The target was the 9 kDa protein of the Schistosoma signal recognition particle, a complex that guides nascent proteins to the endoplasmic reticulum. Its site spanned β-strands and neighbouring helices.

Target sequence: MTNFNSWEEFAKAAEVLYLEDPSKCRMCTKYRHVDRKLVVKLTDNHTVLKYVTDMAQDIKKIEKLTTLLMRHMASKEK

The starting design was a 68-residue minibinder: DEDEDEDEDEDEGGPPSVASVLRFIRRTTRRLRRLRRKYPHPDAYAKAFDISAGGNIPFEQILRKLLQ

Predicted structure:
């Protein structure tokens, strides 16, 4: 499991992992209301990439990455 | 129409608010639903992008608890 402290590094690793085999990857975004933190994970059952944030500005970044990966999945289904 | 648009500014440096998370879930869920209509394997798609803890739209249950 790799815990990232930088969004940029997480996003780079997430795209690389996802593009290797999109069908094996799962992305999960969870909000922890007790801590007011967002947890984003991407895994292919071998590698787990994790980013935890307590900054509201990261919401837009997470949304952009999620949209990008959804578009990649849709494009591969020609 | 309550006239409440989603043009709220989110450039603050504080922790995520419930309102900000609700807007994120709403936007992402709409996009996921549109992709589901085009994507022939909805189970694989739902597993690949689990925005909720349960795979479908259980975020409504989580949101209701947060809004109590």
């Amino acid at each position: 499991m790799t815990n990232f402290n930088s969004w940029e590094e997480f996003a780079k690793a997430a795209e690389v992992l996802y593009l290797e085999d999109p069908s094996k990857c799962r992305m999960c975004t969870k909000y922890r209301h007790v801590d007011r933190k967002l947890v984003v994970k991407l895994t292919d059952n071998h590698t787990v990439l994790k980013y935890v944030t307590d900054m509201a500005q990261d919401i837009k970044k997470i949304e952009k990455l999620t949209t990008l990966l959804m578009r990649h999945m849709a494009s591969k289904e020609k | 129409d309550e006239d409440e648009d989603e043009d709220e500014d989110e450039d603050e440096g504080g922790p995520p608010s419930v309102a900000s998370v609700l807007r994120f879930i709403r936007r992402t869920t709409r996009r996921l639903r549109r992709l589901r209509r085009k994507y022939p394997h909805p189970d694989a798609y739902a597993k690949a992008f689990d925005i909720s803890a349960g795979g479908n739209i259980p975020f409504e249950q989580i949101l209701r608890k947060l809004l109590q």

Every structure and binding outcome here was computed, and nothing was measured. Each round added mutations to the best binder so far, called the reference. The first reference, the starting design, could not be placed reliably on the target.

In round 1, the predicted affinity of the F49→W + D50→N variant was maintained. Enlarging an aromatic ring and removing a charge on the binder's strand left its placement uncertain, and neither mutation was kept.

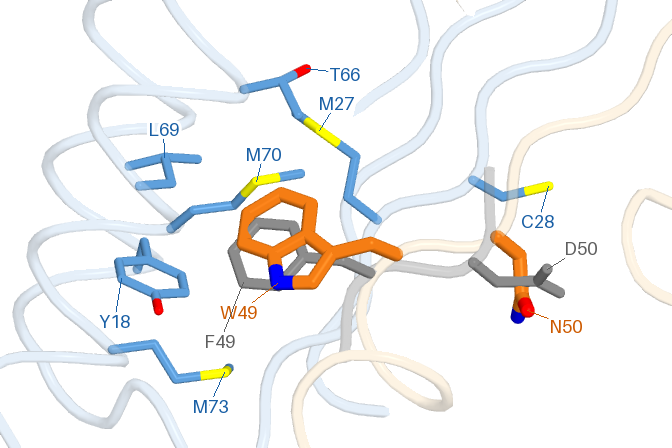
F49→W + D50→N near target M27, C28 and M70, with old side chains gray, new ones orange and target residues blue. Here and below, any dashes link polar atoms that lie close in one sampled model; a bond that most other predictions lack is treated as absent in the text.

In round 2, G13→L + F24→E + Y45→R + F49→H made predicted binding weaker. Aromatic residues gave way to charged or more polar ones, perhaps costing hydrophobic surface, but there were no trustworthy contacts to compare.

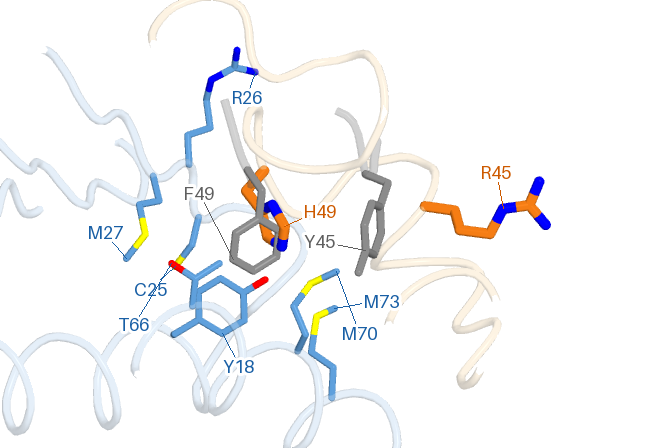
F49→H and Y45→R with target Y18, M27, M70 and M73.

The computed outcome for round 3, G14→M + Y45→F + F49→V + I51→Q, was a loss against the reference. Binder helix 3 lost a hydroxyl and the strand became less hydrophobic, though without a settled pose the cause stayed unclear.

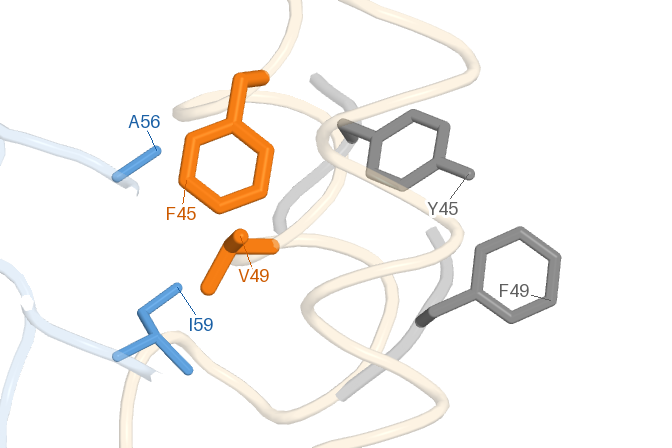
F49→V and Y45→F with target A56 and I59, the old binder overlaid on the new pose.

Adding L35→F in round 4 was expected to leave binding no different. The new ring on helix 2 lay against target M70, R71 and A74, yet those contacts brought no clear advantage, so leucine stayed.

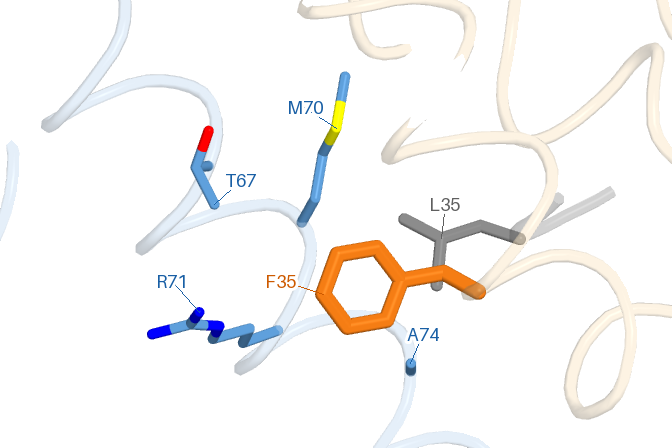
L35→F beside target M70, R71 and A74.

In round 5, the modelled affinity of the Y39→S + I51→Y variant increased. The binder now took a defined position, with loop residue S39 hydrogen-bonding to target E77 and strand residue Y51 resting on target T29. A small hydroxyl suits a carboxylate, and a broad ring can cover a strand's face, so either might have helped. This variant became the reference.

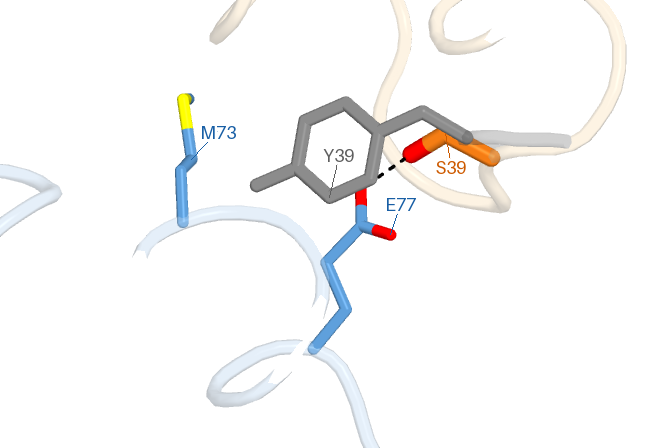
Y39→S beside target M73 and E77.

In round 6, Y45→K weakened predicted binding. The tyrosine had leaned on target M73 and E77 while hydrogen-bonding to the latter, and with lysine the pose became uncertain. A charge complementary to E77 apparently could not replace a ring and its hydroxyl.

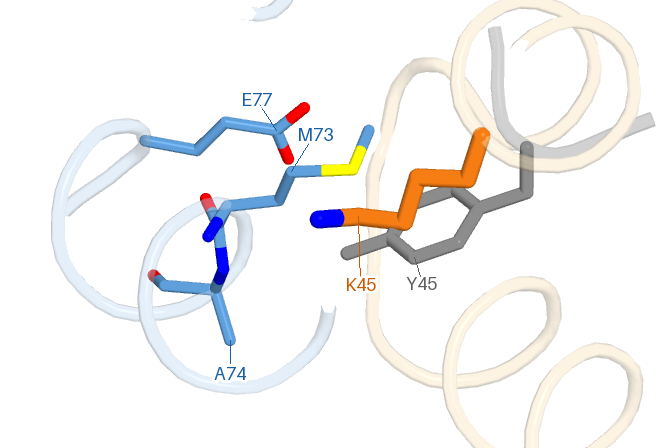
Y45→K near target M73, A74 and E77.

For round 7, V21→M + H41→R + F49→M + D50→M, the computed outcome was a large loss. Binder V21 had nestled against target Y31 and L38, F49 against target M27, T66, L69 and M70, and the D50 backbone had paired with the target strand. No reliable pose remained, possibly because flexible methionines fitted the hydrophobic patches poorly.

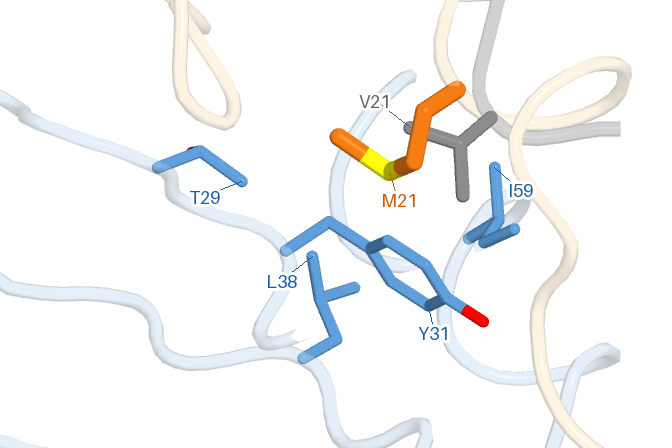
V21→M among target T29, Y31, L38 and I59.

Adding L32→K + A44→S + F49→R + A53→K in round 8 was predicted to make binding much weaker. Binder L32 and F49 had both covered target M70, whereas the alanines only grazed the target. Pushing charges into that nonpolar patch plausibly explained why the binder no longer settled.

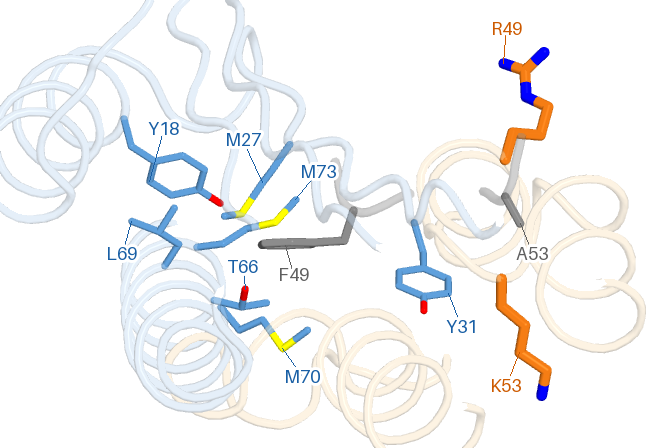
F49→R and A53→K overlaid on the earlier pose, with target M27, Y31 and M70.

In round 9, the predicted affinity of the E8→D + S20→Y + L35→R + F49→W variant fell sharply. Its placement became doubtful too. Arginine replaced a leucine that had touched target M70, and tryptophan may have crowded the space binder F49 filled. The neutral result with tryptophan in round 1 had come without a defined interface to disturb.

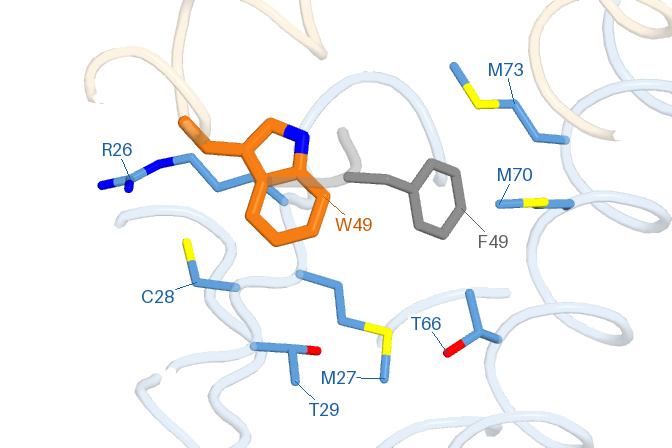
F49→W overlaid on the earlier pose, with target M27, T66 and M70.

In round 10, V18→L + S39→D + Y45→L + K47→L made modelled binding weaker. Binder S39 and Y45 had both hydrogen-bonded to target E77. Aspartate would probably repel that glutamate and leucine has no side-chain donor, but the new pose was too uncertain to confirm either explanation.

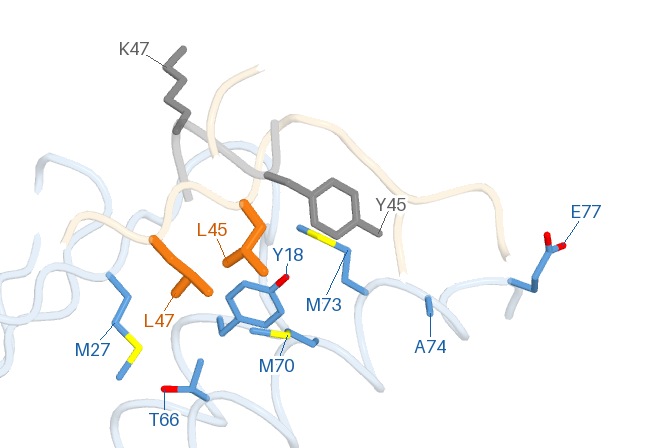
Y45→L and K47→L with target Y18, M73 and E77.

Round 11, V21→H, gave a large predicted loss relative to the reference. This mutation alone unsettled the pose, suggesting that the space beside target Y31 and L38 suited compact, nonpolar valine far better than a bigger, polar ring.

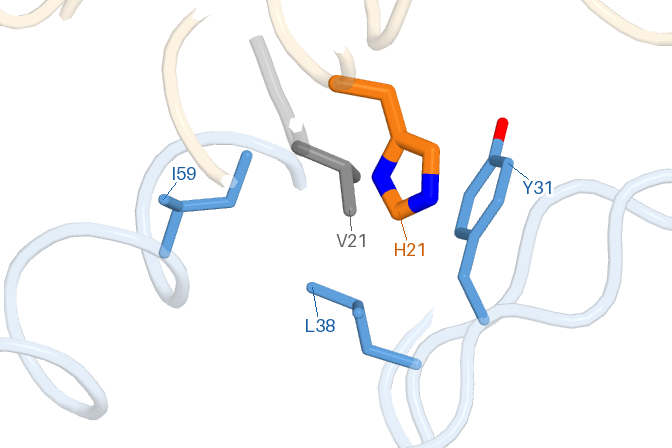
V21→H overlaid on the earlier pose, with target Y31, L38 and I59.

Adding P16→V + V18→E + Y45→S + A48→G in round 12 was expected to weaken binding. Binder P16 had been tucked among target Y31, R36, L38, D54, M55, A56 and I59, while binder Y45 and A48 had met target M73. Losing proline's rigidity or stripping down helix 3 could each have left the variant without a dependable pose.

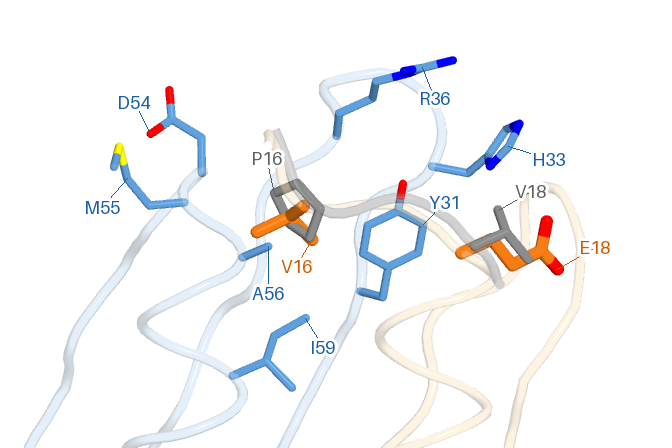
P16→V and V18→E near target Y31, H33, R36 and M55.

In round 13, the computed affinity of the P15→W + A48→E variant decreased greatly. Binder P15 had rested on target R36, and A48 on target M73 with its backbone bonded to target M27. The binder could no longer be placed, perhaps because of a carboxylate in nonpolar surroundings or the bulkier loop.

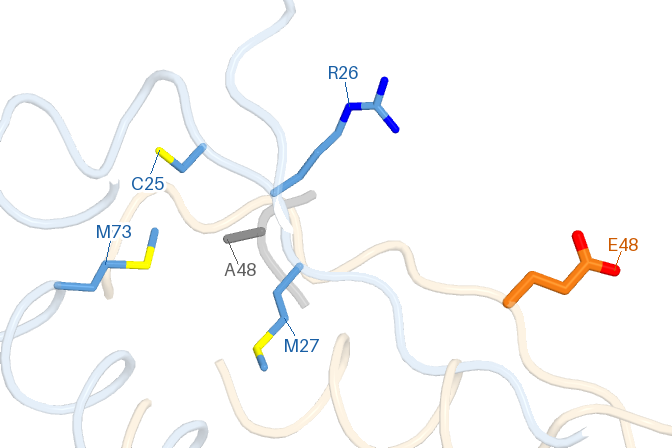
A48→E overlaid on the earlier pose, with target C25, R26, M27 and M73.

In round 14, G54→E made predicted binding much stronger. Glycine had offered only a backbone hydrogen bond to target Y31. Glutamate kept it, extended the backbone pairing to target H33, lay along target K30 and R32, and formed a salt bridge with K30. Matching this basic patch seemed to outweigh a lost contact between binder P16 and target I59, and the variant became the reference.

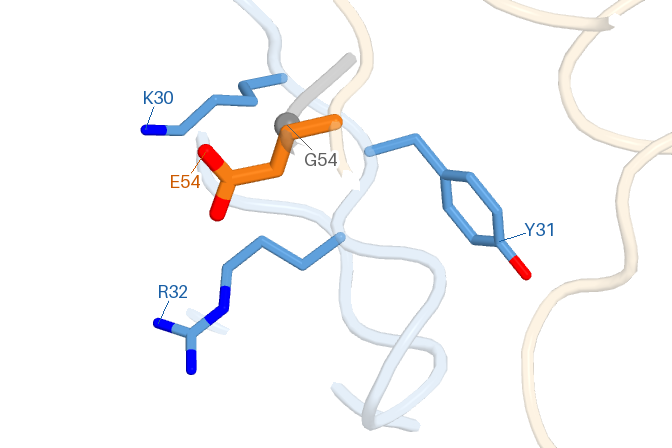
G54→E beside target K30, Y31 and R32.

The modelled outcome for round 15, E8→K + Y45→I + K47→G + A53→M, was a loss. Isoleucine still touched target M73, and methionine gained packing against target Y31, but the hydrogen bonds from binder positions 39 and 45 to target E77 disappeared. Extra packing elsewhere apparently did not compensate.

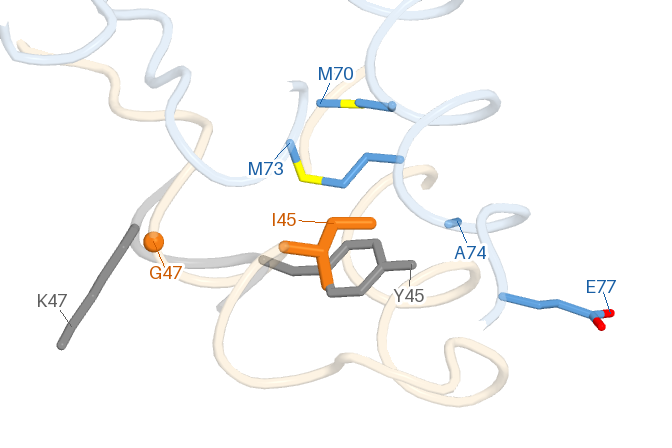
Y45→I and K47→G with target M73, A74 and E77.

Adding S20→Q + A48→S + D50→R + S52→F in round 16 made no clear difference to predicted binding. Binder Q20 reached target I59 and F52 covered target C28 and K30, without net benefit. Binder positions 48, 50 and 52 retained their backbone hydrogen bonds, illustrating how strand pairing can survive new side chains. The reference stood.

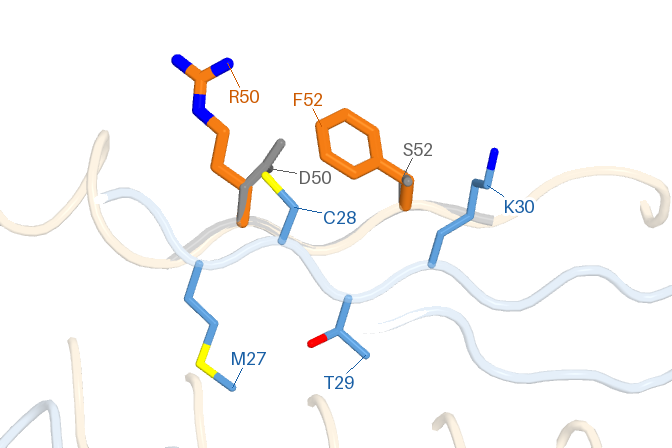
S52→F and D50→R along target M27, C28, T29 and K30.

In round 17, the predicted affinity of the T28→E + S52→E variant dropped steeply. Binder T28 had packed against target E63 and T66, while its replacement hydrogen-bonded to T66 but brought a like charge near E63. Binder E52 kept its strand pairing and touched target C28 and K30 without a salt bridge. Binder N56 and F59 also lost their contacts with target H33 and Y31, respectively, although others formed.

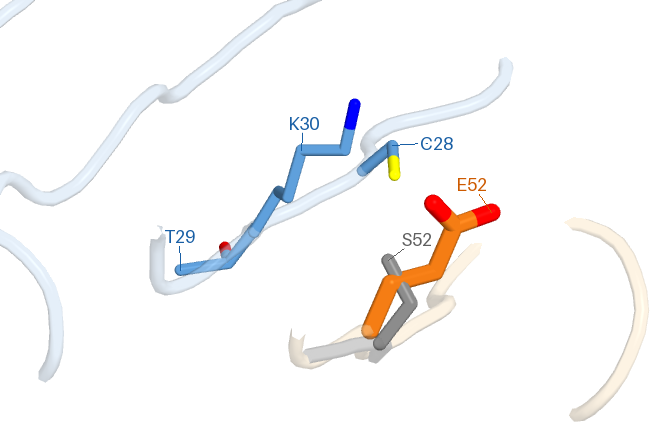
S52→E beside target C28, T29 and K30.

In round 18, S17→T + V18→E + T28→E + A48→M made computed binding stronger, and all four were kept. Where alanine had packed only against target M73, methionine also reached target Y18, C25, R26 and L69. Binder E18 stayed against target Y31 and added a hydrogen bond to target H33, while position 17 remained marginal. Either set of new contacts might have driven the gain. Binder E28 again sat near target E63, suggesting that round 17's loss involved S52→E, or that a penalty was offset here.

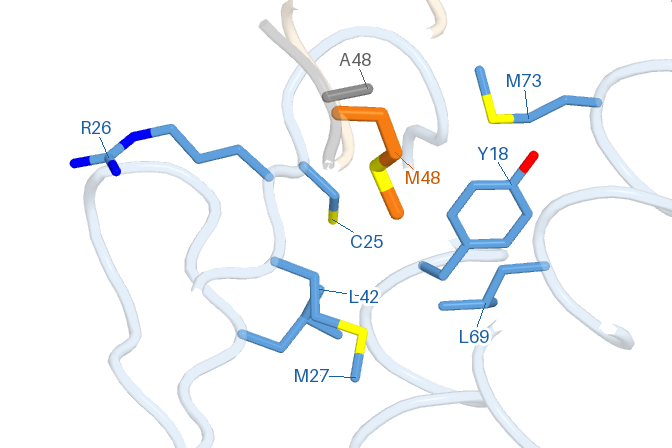
A48→M among target Y18, C25, R26, L69 and M73.

That variant was the best overall and was predicted to bind far better than the start. It carried S17→T + V18→E + T28→E + Y39→S + A48→M + I51→Y + G54→E.

Final sequence: DEDEDEDEDEDEGGPPTEASVLRFIRRETRRLRRLRRKSPHPDAYAKMFDYSAEGNIPFEQILRKLLQ

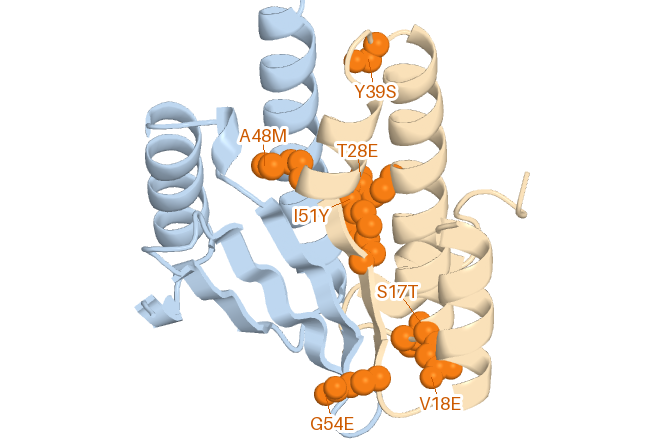
The final complex, with the target pale blue, the binder pale orange and side chains that differ from the start as orange spheres.

The predictions favored a binder that paired its backbone, through positions 48, 50, 52 and 54, with the target stretch from M27 to H33. Glutamate at 54, facing target K30 and R32, had the clearest support. Around that pairing, the models preferred close nonpolar fits: compact valine at 21 and, on evidence from combined mutations only, proline at 16, methionine at 48, phenylalanine at 49, and hydrophobic residues at 32 and 35 over target M70.

Polar contacts completed the modelled interface. Binder S39 and Y45 offered hydroxyls to target E77, while binder R27 and R31, never mutated, formed salt bridges with target E63. The predictions argued against enlarging binder V21 or replacing Y45 and, less directly, against charges at binder positions 32, 35, 48 and 49 or a glutamate at 52. Charge seemed most useful where it met a partner without displacing hydrophobic packing.